Q: The target is a UspA-like universal stress protein from Halobacteria. How does the starting design, an 84-residue minibinder, sit on it?

Target: MYQGILVPTDGSELMDEVIERAVDLAGKYDASVHALYVANMGTIGTLDVDDRERIESRLEARGERAVEAVNDAAEGAGLETTTATRRGTPHQRITEYVEDHDDVDLVVMGTHGRTGLSHVLLGSVAENVLRHTTVPVLLVRVTE

Starting binder: SPDLIFITKDPEKVLDLILDMKEPVMLVLMQKTEEEAKKVSKKAIELLKENGLYVGPEEFVKDPKGDIEAFLEVYREGYLKKLQ

Predicted structure:
């Protein structure tokens, strides 16, 4: 049925439920799992060079841990995995990833990320992905 | 209340998946025109009804440039309460 499932992750604890659902689903179809972290560099470019480098290093470390969490869960279930990190606007990079990987035919993500607001039904990253996606999106409701 | 929400412009791509999951799922259709949304929504709803898994209204407001949040809020309020 599905060949590849993209799991965009922000590295937050909210991702635990999303990862569990995505891996369970991928296991049913023996689908590969793609883990993607996007480091949002929005305001970082206005900082001092020293501050910018320190923040970039922390974001890279977070990204490595975030995709490793997805990778470890998928490997534990015996699934093929691919990990990637990107810099930029999350929804743009997610959309580009889907366009660049023909085997990705489903996106699984949470309704909110690290900066989600509880009174908002759908986070801005998810909303923008939905507006531009060419594949189905499964939203996993996460509780804060 | 469903913990899973499928959103797609082509519900036929997810119907088999929803049927295989056998748990409550909200299906939201994102079509570019009302006419196309009615055709796709009707087919999806009939397939779900045939399998005893109808989870949505028969008609959806489908404007990709519309306010997705406002659409989901209205749909969620009426639909999720009906599922509870």
């Amino acid at each position: 049925m599905y060949q590849g499932i993209l799991v965009p992750t922000d590295g937050s604890e909210l991702m635990d439920e999303v990862i569990e659902r995505a891996v369970d689903l991928a296991g049913k179809y023996d689908a590969s799992v793609h883990a993607l972290y996007v480091a949002n560099m929005g305001t970082i470019g206005t900082l001092d060079v020293d501050d910018r480098e320190r923040i970039e290093s922390r974001l890279e470390a977070r990204g490595e841990r975030a995709v490793e969490a997805v990778n470890d869960a998928a490997e534990g279930a015996g699934l093929e995995t691919t990990t990637a990190t990107r810099r930029g606007t999350p929804h743009q990079r997610i959309t580009e990833y889907v366009e660049d990987h023909d085997d990705v035919d489903l996106v699984v993500m949470g309704t909110h990320g690290r900066t989600g607001l509880s009174h908002v039904l759908l986070g801005s990253v998810a909303e923008n992905v939905l507006r531009h996606t060419t594949v189905p999106v499964l939203l996993v409701r996460v509780t804060e | 209340s469903p913990d899973l929400i499928f959103i797609t412009k082509d519900p036929e791509k997810v119907l088999d998946l929803i049927l295989d999951m056998k748990e409550p799922v909200m299906l939201v259709l994102m079509q570019k025109t009302e006419e196309e949304a009615k055709k796709v929504s009707k087919k999806a709803i009939e397939l779900l009804k045939e399998n005893g898994l109808y989870v949505g209204p028969e008609e959806f407001v489908k404007d990709p440039k519309g306010d997705i949040e406002a659409f989901l809020e209205v749909y969620r309020e009426g639909y999720l309460k009906k599922l509870q």

A: Its first strand pairs with the target's, through backbone hydrogen bonds from binder Asp3, Ile5 and Ile7 to target Arg141, Leu139 and Val137. Its first helix lies against target Tyr2, Leu25 and Tyr29, and its fourth strand reaches target Leu122, Leu130 and Arg131. All structures and binding effects here are computed predictions, with no laboratory measurement behind them.

Q: What about the binder mutations p.Leu4Glu, p.Ile7Leu and p.Lys65Glu? Leu4 touches target Arg21, Leu138 and Val140, Ile7 meets target Leu130 and Leu139, and Lys65 has no lasting partner.

A: They are expected to hurt. No reliable pose emerges, so contacts cannot explain why.

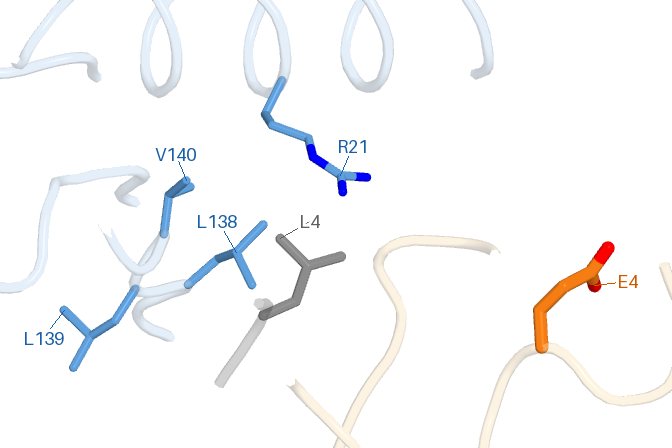
Mutation p.Leu4Glu, overlaid on the earlier pose near target Arg21 and Leu138, with the old side chain gray, the new orange and target residues blue. Each close-up shows one of several predicted models, with close polar atoms joined by dashes; the description keeps to bonds found in a majority of the models.

Q: And p.Phe6His, p.Leu17Ala and p.Asp67Lys? Phe6 rests on target Leu138, Leu17 against target Tyr2, Leu25 and Tyr29, and Asp67 is free.

A: This design is also expected to hurt, and its placement is uncertain. It may lose too much hydrophobic surface.

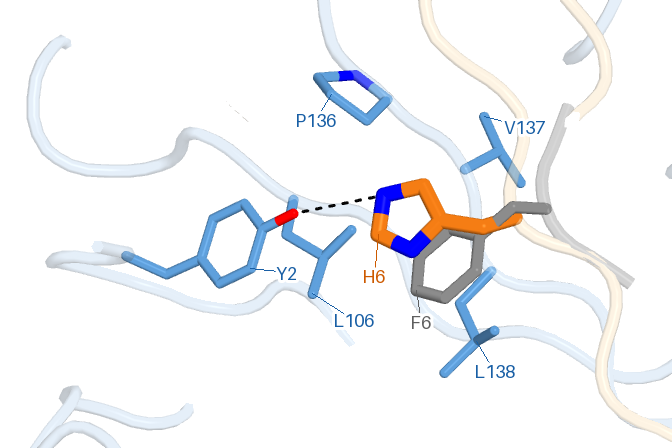
Mutation p.Phe6His beside target Pro136 and Leu138.

Q: Suppose p.Leu4Glu accompanies p.Asp3Asn, whose backbone bonds to target Arg141?

A: The pair is expected to hurt, with no dependable pose to interpret. The starting sequence remains the working design.

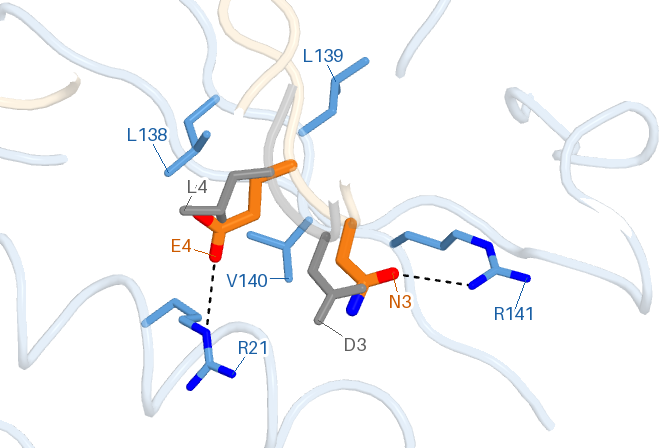
Mutations p.Leu4Glu and p.Asp3Asn near target Arg21 and Arg141.

Q: What of p.Val14His and p.Leu80Arg? Val14, in the first helix, touches target Pro136, while Leu80 grazes target Arg141.

A: They are expected to help, and both enter the working design. His14 keeps the proline contact and hydrogen-bonds to target Tyr2, while Arg80 has no steady partner. A ring that both packs and bonds plausibly suits this spot, though neither mutation is tested alone.

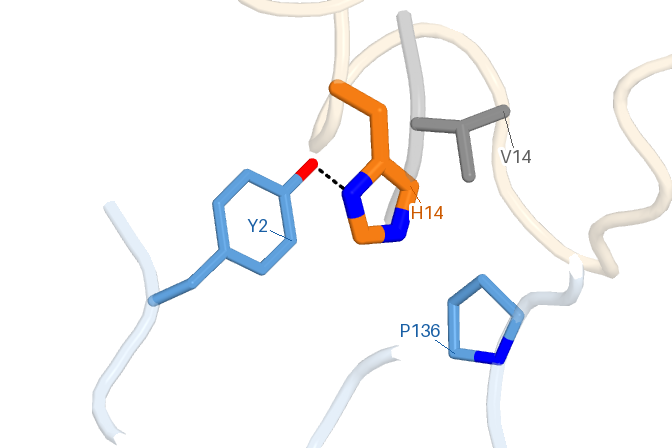
Mutation p.Val14His with target Tyr2 and Pro136.

Q: Then p.Phe6Ile, p.His14Ile and p.Ile68Glu? Phe6 now spans target Pro136 to Leu138, His14 bonds to target Tyr2, and Ile68 touches target Arg131.

A: These are expected to hurt badly, leaving no clear binding mode. Losing both rings may weaken the packing around target Pro136.

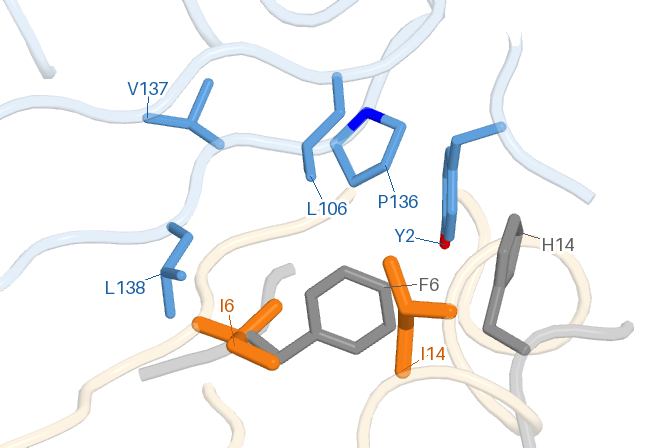
Mutations p.Phe6Ile and p.His14Ile near target Tyr2, Pro136 and Leu138.

Q: How about p.Thr8Gln, p.Met21His and p.Tyr75Asn? Thr8 brushes target Pro136, while Met21 and Tyr75 lie against target Leu138 and Leu121.

A: Again the design is expected to hurt greatly, and no settled pose is found. More polar side chains may be poor partners for those leucines.

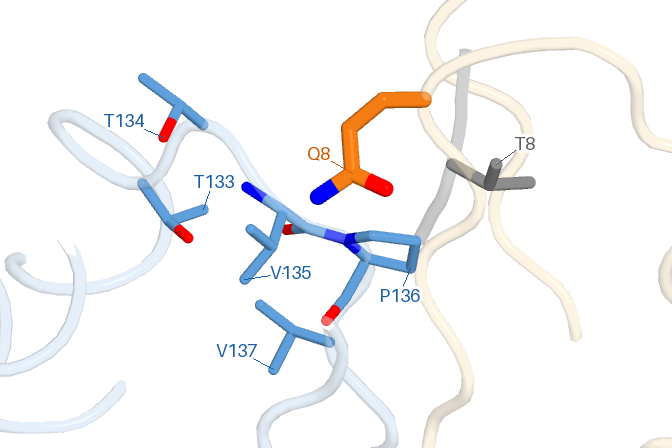
Mutation p.Thr8Gln, overlaid on the earlier pose near target Pro136.

Q: And p.Asp3Gln, p.Thr8Leu and p.Tyr79Gln? Asp3 and Thr8 sit as before, and Tyr79, in the third helix, touches target Leu121 and hydrogen-bonds to target Arg141.

A: They are expected to hurt. Gln3 keeps the backbone bond and Leu8 still only skims the proline, but Gln79 loses the tyrosine's contacts, a possible cause.

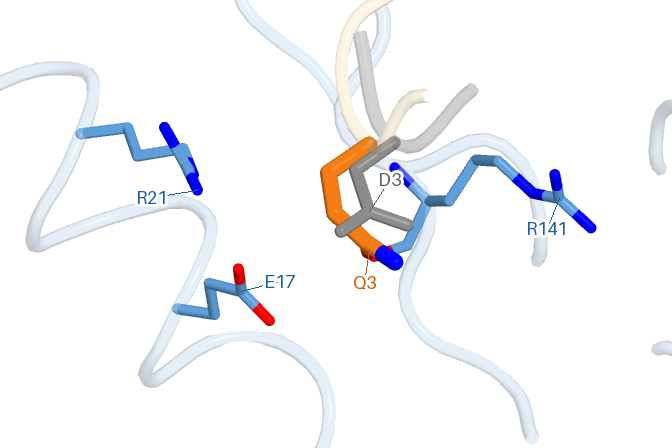
Mutation p.Asp3Gln near target Arg21 and Arg141.

Q: What about p.His14Trp, p.Lys65Trp and p.Arg76Tyr? His14 meets target Tyr2 and Pro136, Lys65 is free, and Arg76 touches target Leu121.

A: The combination is expected to hurt. The binder shifts, with Trp65 reaching target Leu130 and Tyr76 target Arg141. Trp14 adds contact with target Asp105 but lacks the hydrogen bond to Tyr2, which extra bulk may not replace.

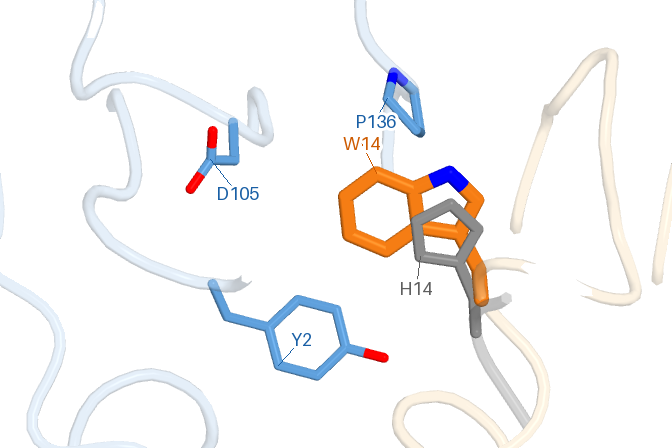
Mutation p.His14Trp among target Tyr2, Asp105 and Pro136.

Q: Suppose p.Leu4Glu comes with p.Glu58Val and p.Arg76Pro? Leu4 lies against target Arg21, Leu138 and Val140, Arg76 against target Leu121, and Glu58 has no regular partner.

A: This is expected to help greatly, and becomes the working design. Glu4 forms a salt bridge with target Arg21, while Val58 and Pro76 make no steady contact. The pose shifts, bringing binder Ile7 to target Leu122 and binder Lys9 to target Leu130. Since Glu4 also appeared in two poorer designs, the new seating may matter more than the bridge.

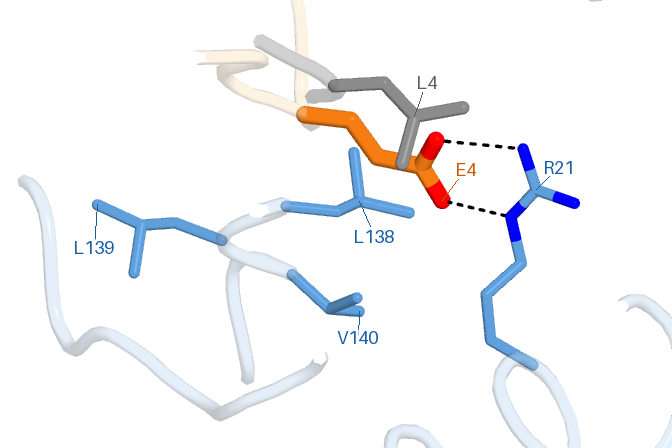
Mutation p.Leu4Glu beside target Arg21 and Leu138.

Q: What of p.Asp16Ser, p.Asp63Glu and p.Glu69Asp? Asp16 grazes target Tyr29, Asp63 pairs with target Arg131, and both Asp63 and Glu69 lie near the like-charged target Glu127.

A: They are expected to hurt considerably. Ser16 bonds to target Tyr29, and Asp69 takes over Arg131 from position 63. However, the binder moves and loses the contacts that Ile7 and Lys9 had just gained, which may explain the drop.

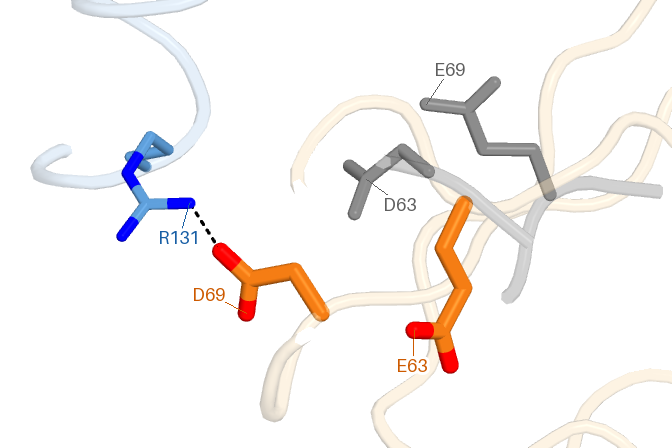
Mutations p.Glu69Asp and p.Asp63Glu near target Arg131, with the old binder overlaid on the new pose.

Q: And p.Ser1Asp, p.Glu4Ala and p.His14Trp? Ser1 brushes target Arg141, Glu4 pairs with target Arg21, and His14 bonds to target Tyr2.

A: These are expected to hurt. Asp1 gains a salt bridge to target Arg141, but Ala4 hardly reaches the target and Trp14 has no steady contact. Losing the histidine's bond is again a suspect.

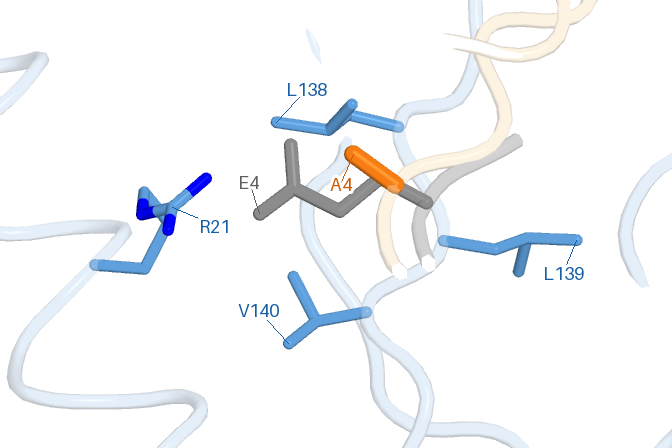
Mutation p.Glu4Ala near target Arg21 and Leu138.

Q: How about p.Glu4Asp, p.Leu17Val and p.Asp63Leu? Glu4 and Asp63 pair with target Arg21 and Arg131, and Leu17 rests on target Tyr2 and Tyr29.

A: The set is expected to hurt severely, with no trustworthy pose. Valine may fit the tyrosines poorly, and leucine cannot form a salt bridge.

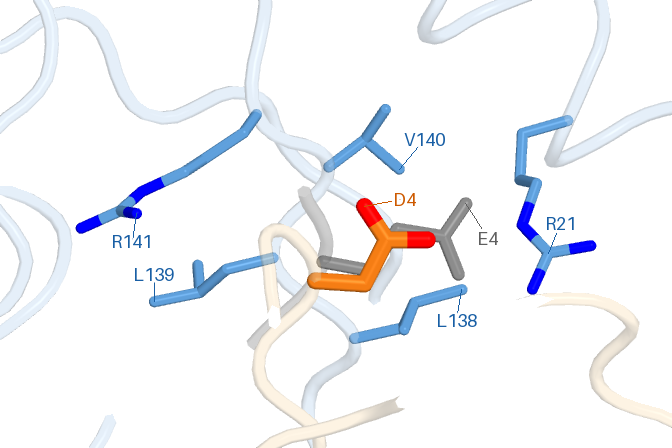
Mutation p.Glu4Asp near target Arg21 and Leu138.

Q: Then p.Lys9Phe and p.Glu59Gln? Lys9, in a loop, hydrogen-bonds to the backbone of target Leu130 and Thr133, while Glu59 skims target Ser118 and His119.

A: Together they are expected to hurt a great deal. Phe9 touches target Leu130, Arg131 and Thr134, and Gln59 loses contact. Lysine's amine probably serves exposed backbone oxygens, to which phenylalanine's ring cannot donate a hydrogen bond.

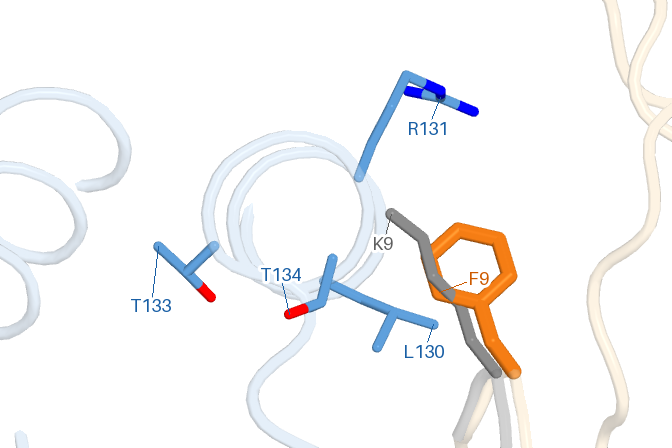
Mutation p.Lys9Phe beside target Leu130, Arg131 and Thr133.

Q: What about p.Ile5Lys and p.Leu17Lys? Ile5 lies against target Val120 and Leu139, and Leu17 against target Tyr2 and Tyr29.

A: They are expected to hurt badly, and the binder finds no definite position. Putting charges into these hydrophobic contacts is probably costly.

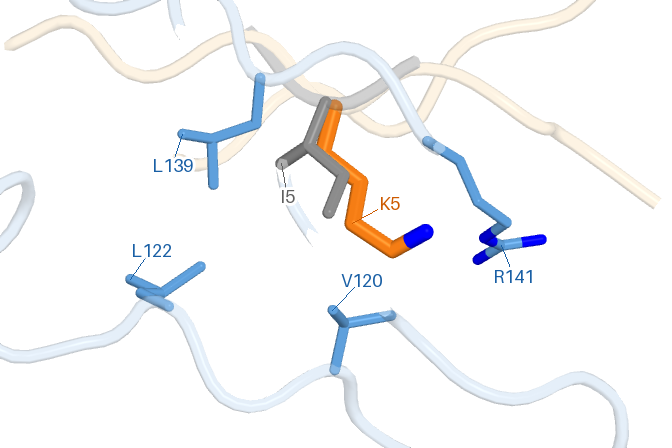
Mutation p.Ile5Lys, overlaid on the earlier pose near target Val120 and Leu139.

Q: And p.Glu4Ile, p.Met21Leu and p.Glu59Asn? Glu4 pairs with target Arg21, Met21 grazes target Arg21 and Leu138, and Glu59 brushes target Ser118 and His119.

A: Little difference is expected, so the working design stays. Ile4 touches target Arg21, Leu138 and Val140, Leu21 meets target Leu25 and Leu138, and Asn59 loses contact. Binder Glu23 now pairs with target Arg21, so the bridge from position 4 appears replaceable.

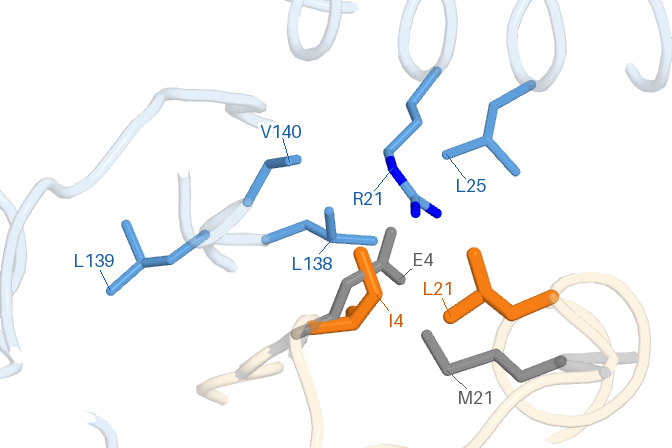
Mutations p.Glu4Ile and p.Met21Leu near target Arg21, Leu25 and Leu138.

Q: What of p.Ile7Leu, p.Glu69Tyr and p.Glu73Val? Ile7 meets target Leu122, Leu130 and Leu139, Glu69 sits near target Glu127, and Glu73 is free.

A: These are expected to help, and all join the working design. Leu7 adds packing against target Val137, Tyr69 reaches target Leu122, and Val73 stays out of contact. Less charge repulsion and fuller hydrophobic cover are plausible reasons, though Leu7 also featured in an earlier, poorer design.

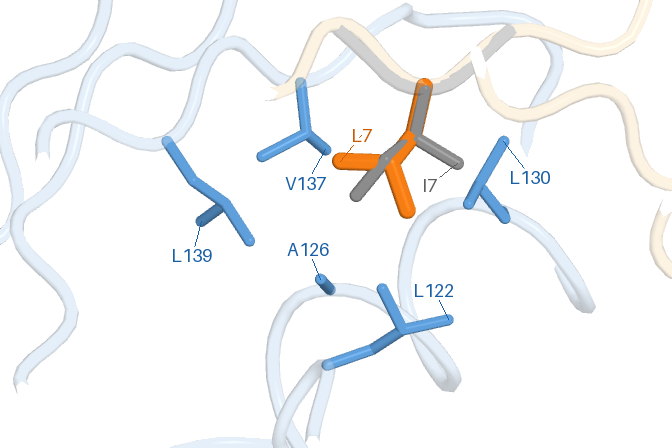
Mutation p.Ile7Leu among target Leu122, Leu130, Val137 and Leu139.

Q: Suppose p.Ser1Asn accompanies p.Glu4Ala? Ser1 now skims target Thr115, and Glu4 still pairs with target Arg21.

A: Essentially no change is expected, and neither is kept. Both new residues touch the target only lightly, and binder Glu23 again takes up target Arg21. Alanine thus seems tolerable here, suggesting that its companions mattered in the earlier loss.

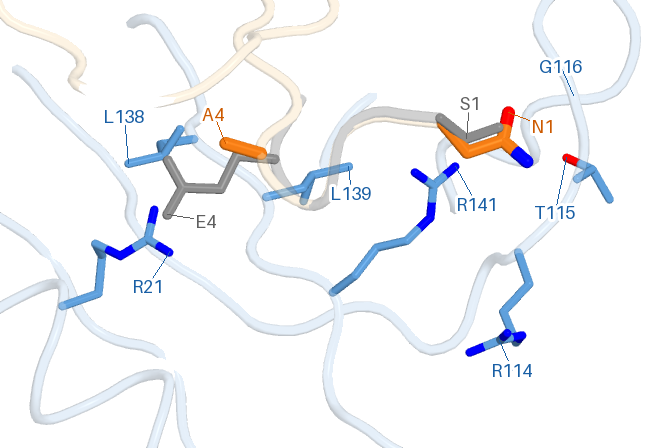
Mutations p.Glu4Ala and p.Ser1Asn near target Arg21, Thr115 and Arg141.

Q: How about p.Leu17Lys, p.Asp20Gln and p.Met21Arg? Leu17 rests on target Tyr2 and Tyr29, Asp20 pairs with target Lys28, and Met21 grazes target Arg21 and Leu138.

A: They are expected to hurt greatly, leaving no credible pose. Added positive charge probably suits neither the tyrosine patch nor the nearby target Lys28 and Arg21.

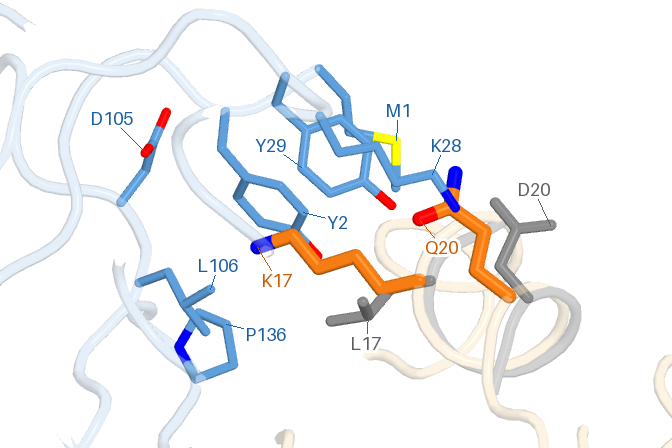
Mutations p.Leu17Lys and p.Asp20Gln, overlaid on the earlier pose near target Tyr2, Lys28 and Tyr29.

Q: Which design comes out best?

A: The one carrying p.Leu4Glu, p.Ile7Leu, p.Val14His, p.Glu58Val, p.Glu69Tyr, p.Glu73Val, p.Arg76Pro and p.Leu80Arg. It is predicted to bind far better than the start, with a confidently modelled interface.

Final binder: SPDEIFLTKDPEKHLDLILDMKEPVMLVLMQKTEEEAKKVSKKAIELLKENGLYVGPVEFVKDPKGDIYAFLVVYPEGYRKKLQ

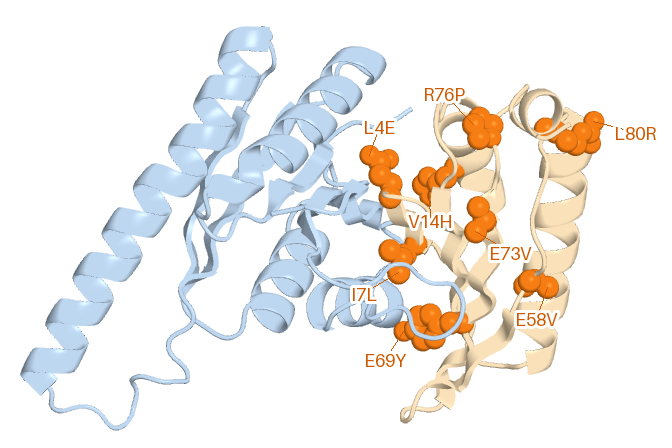
The final complex, with the target pale blue, the binder pale orange and side chains that differ from the start as orange spheres.

Q: What does this target want from a binder?

A: The predictions favor a strand paired with target Val137 to Arg141, carrying hydrophobic side chains at binder positions 5, 6 and 7. Binder Tyr69 and Phe71 extend that packing over target Leu122. In the first helix, they favor histidine at 14 for target Tyr2 and Pro136, and leucine at 17 for target Tyr2 and Tyr29.

Around this core, they favor binder Lys9 bonding to the backbone of target Leu130 and Thr133, and acids facing positive charges: binder Asp20 at target Lys28, and binder Asp63 and Asp67 at target Arg131. Binder position 4 is more forgiving, accepting glutamate, isoleucine or alanine in suitable company.

They disfavor lysine at binder position 5, shortening or charging Leu17, replacing Phe6, Lys9 or His14, and perhaps an acid near target Glu127. Because the mutations always come in groups, each preference remains an inference.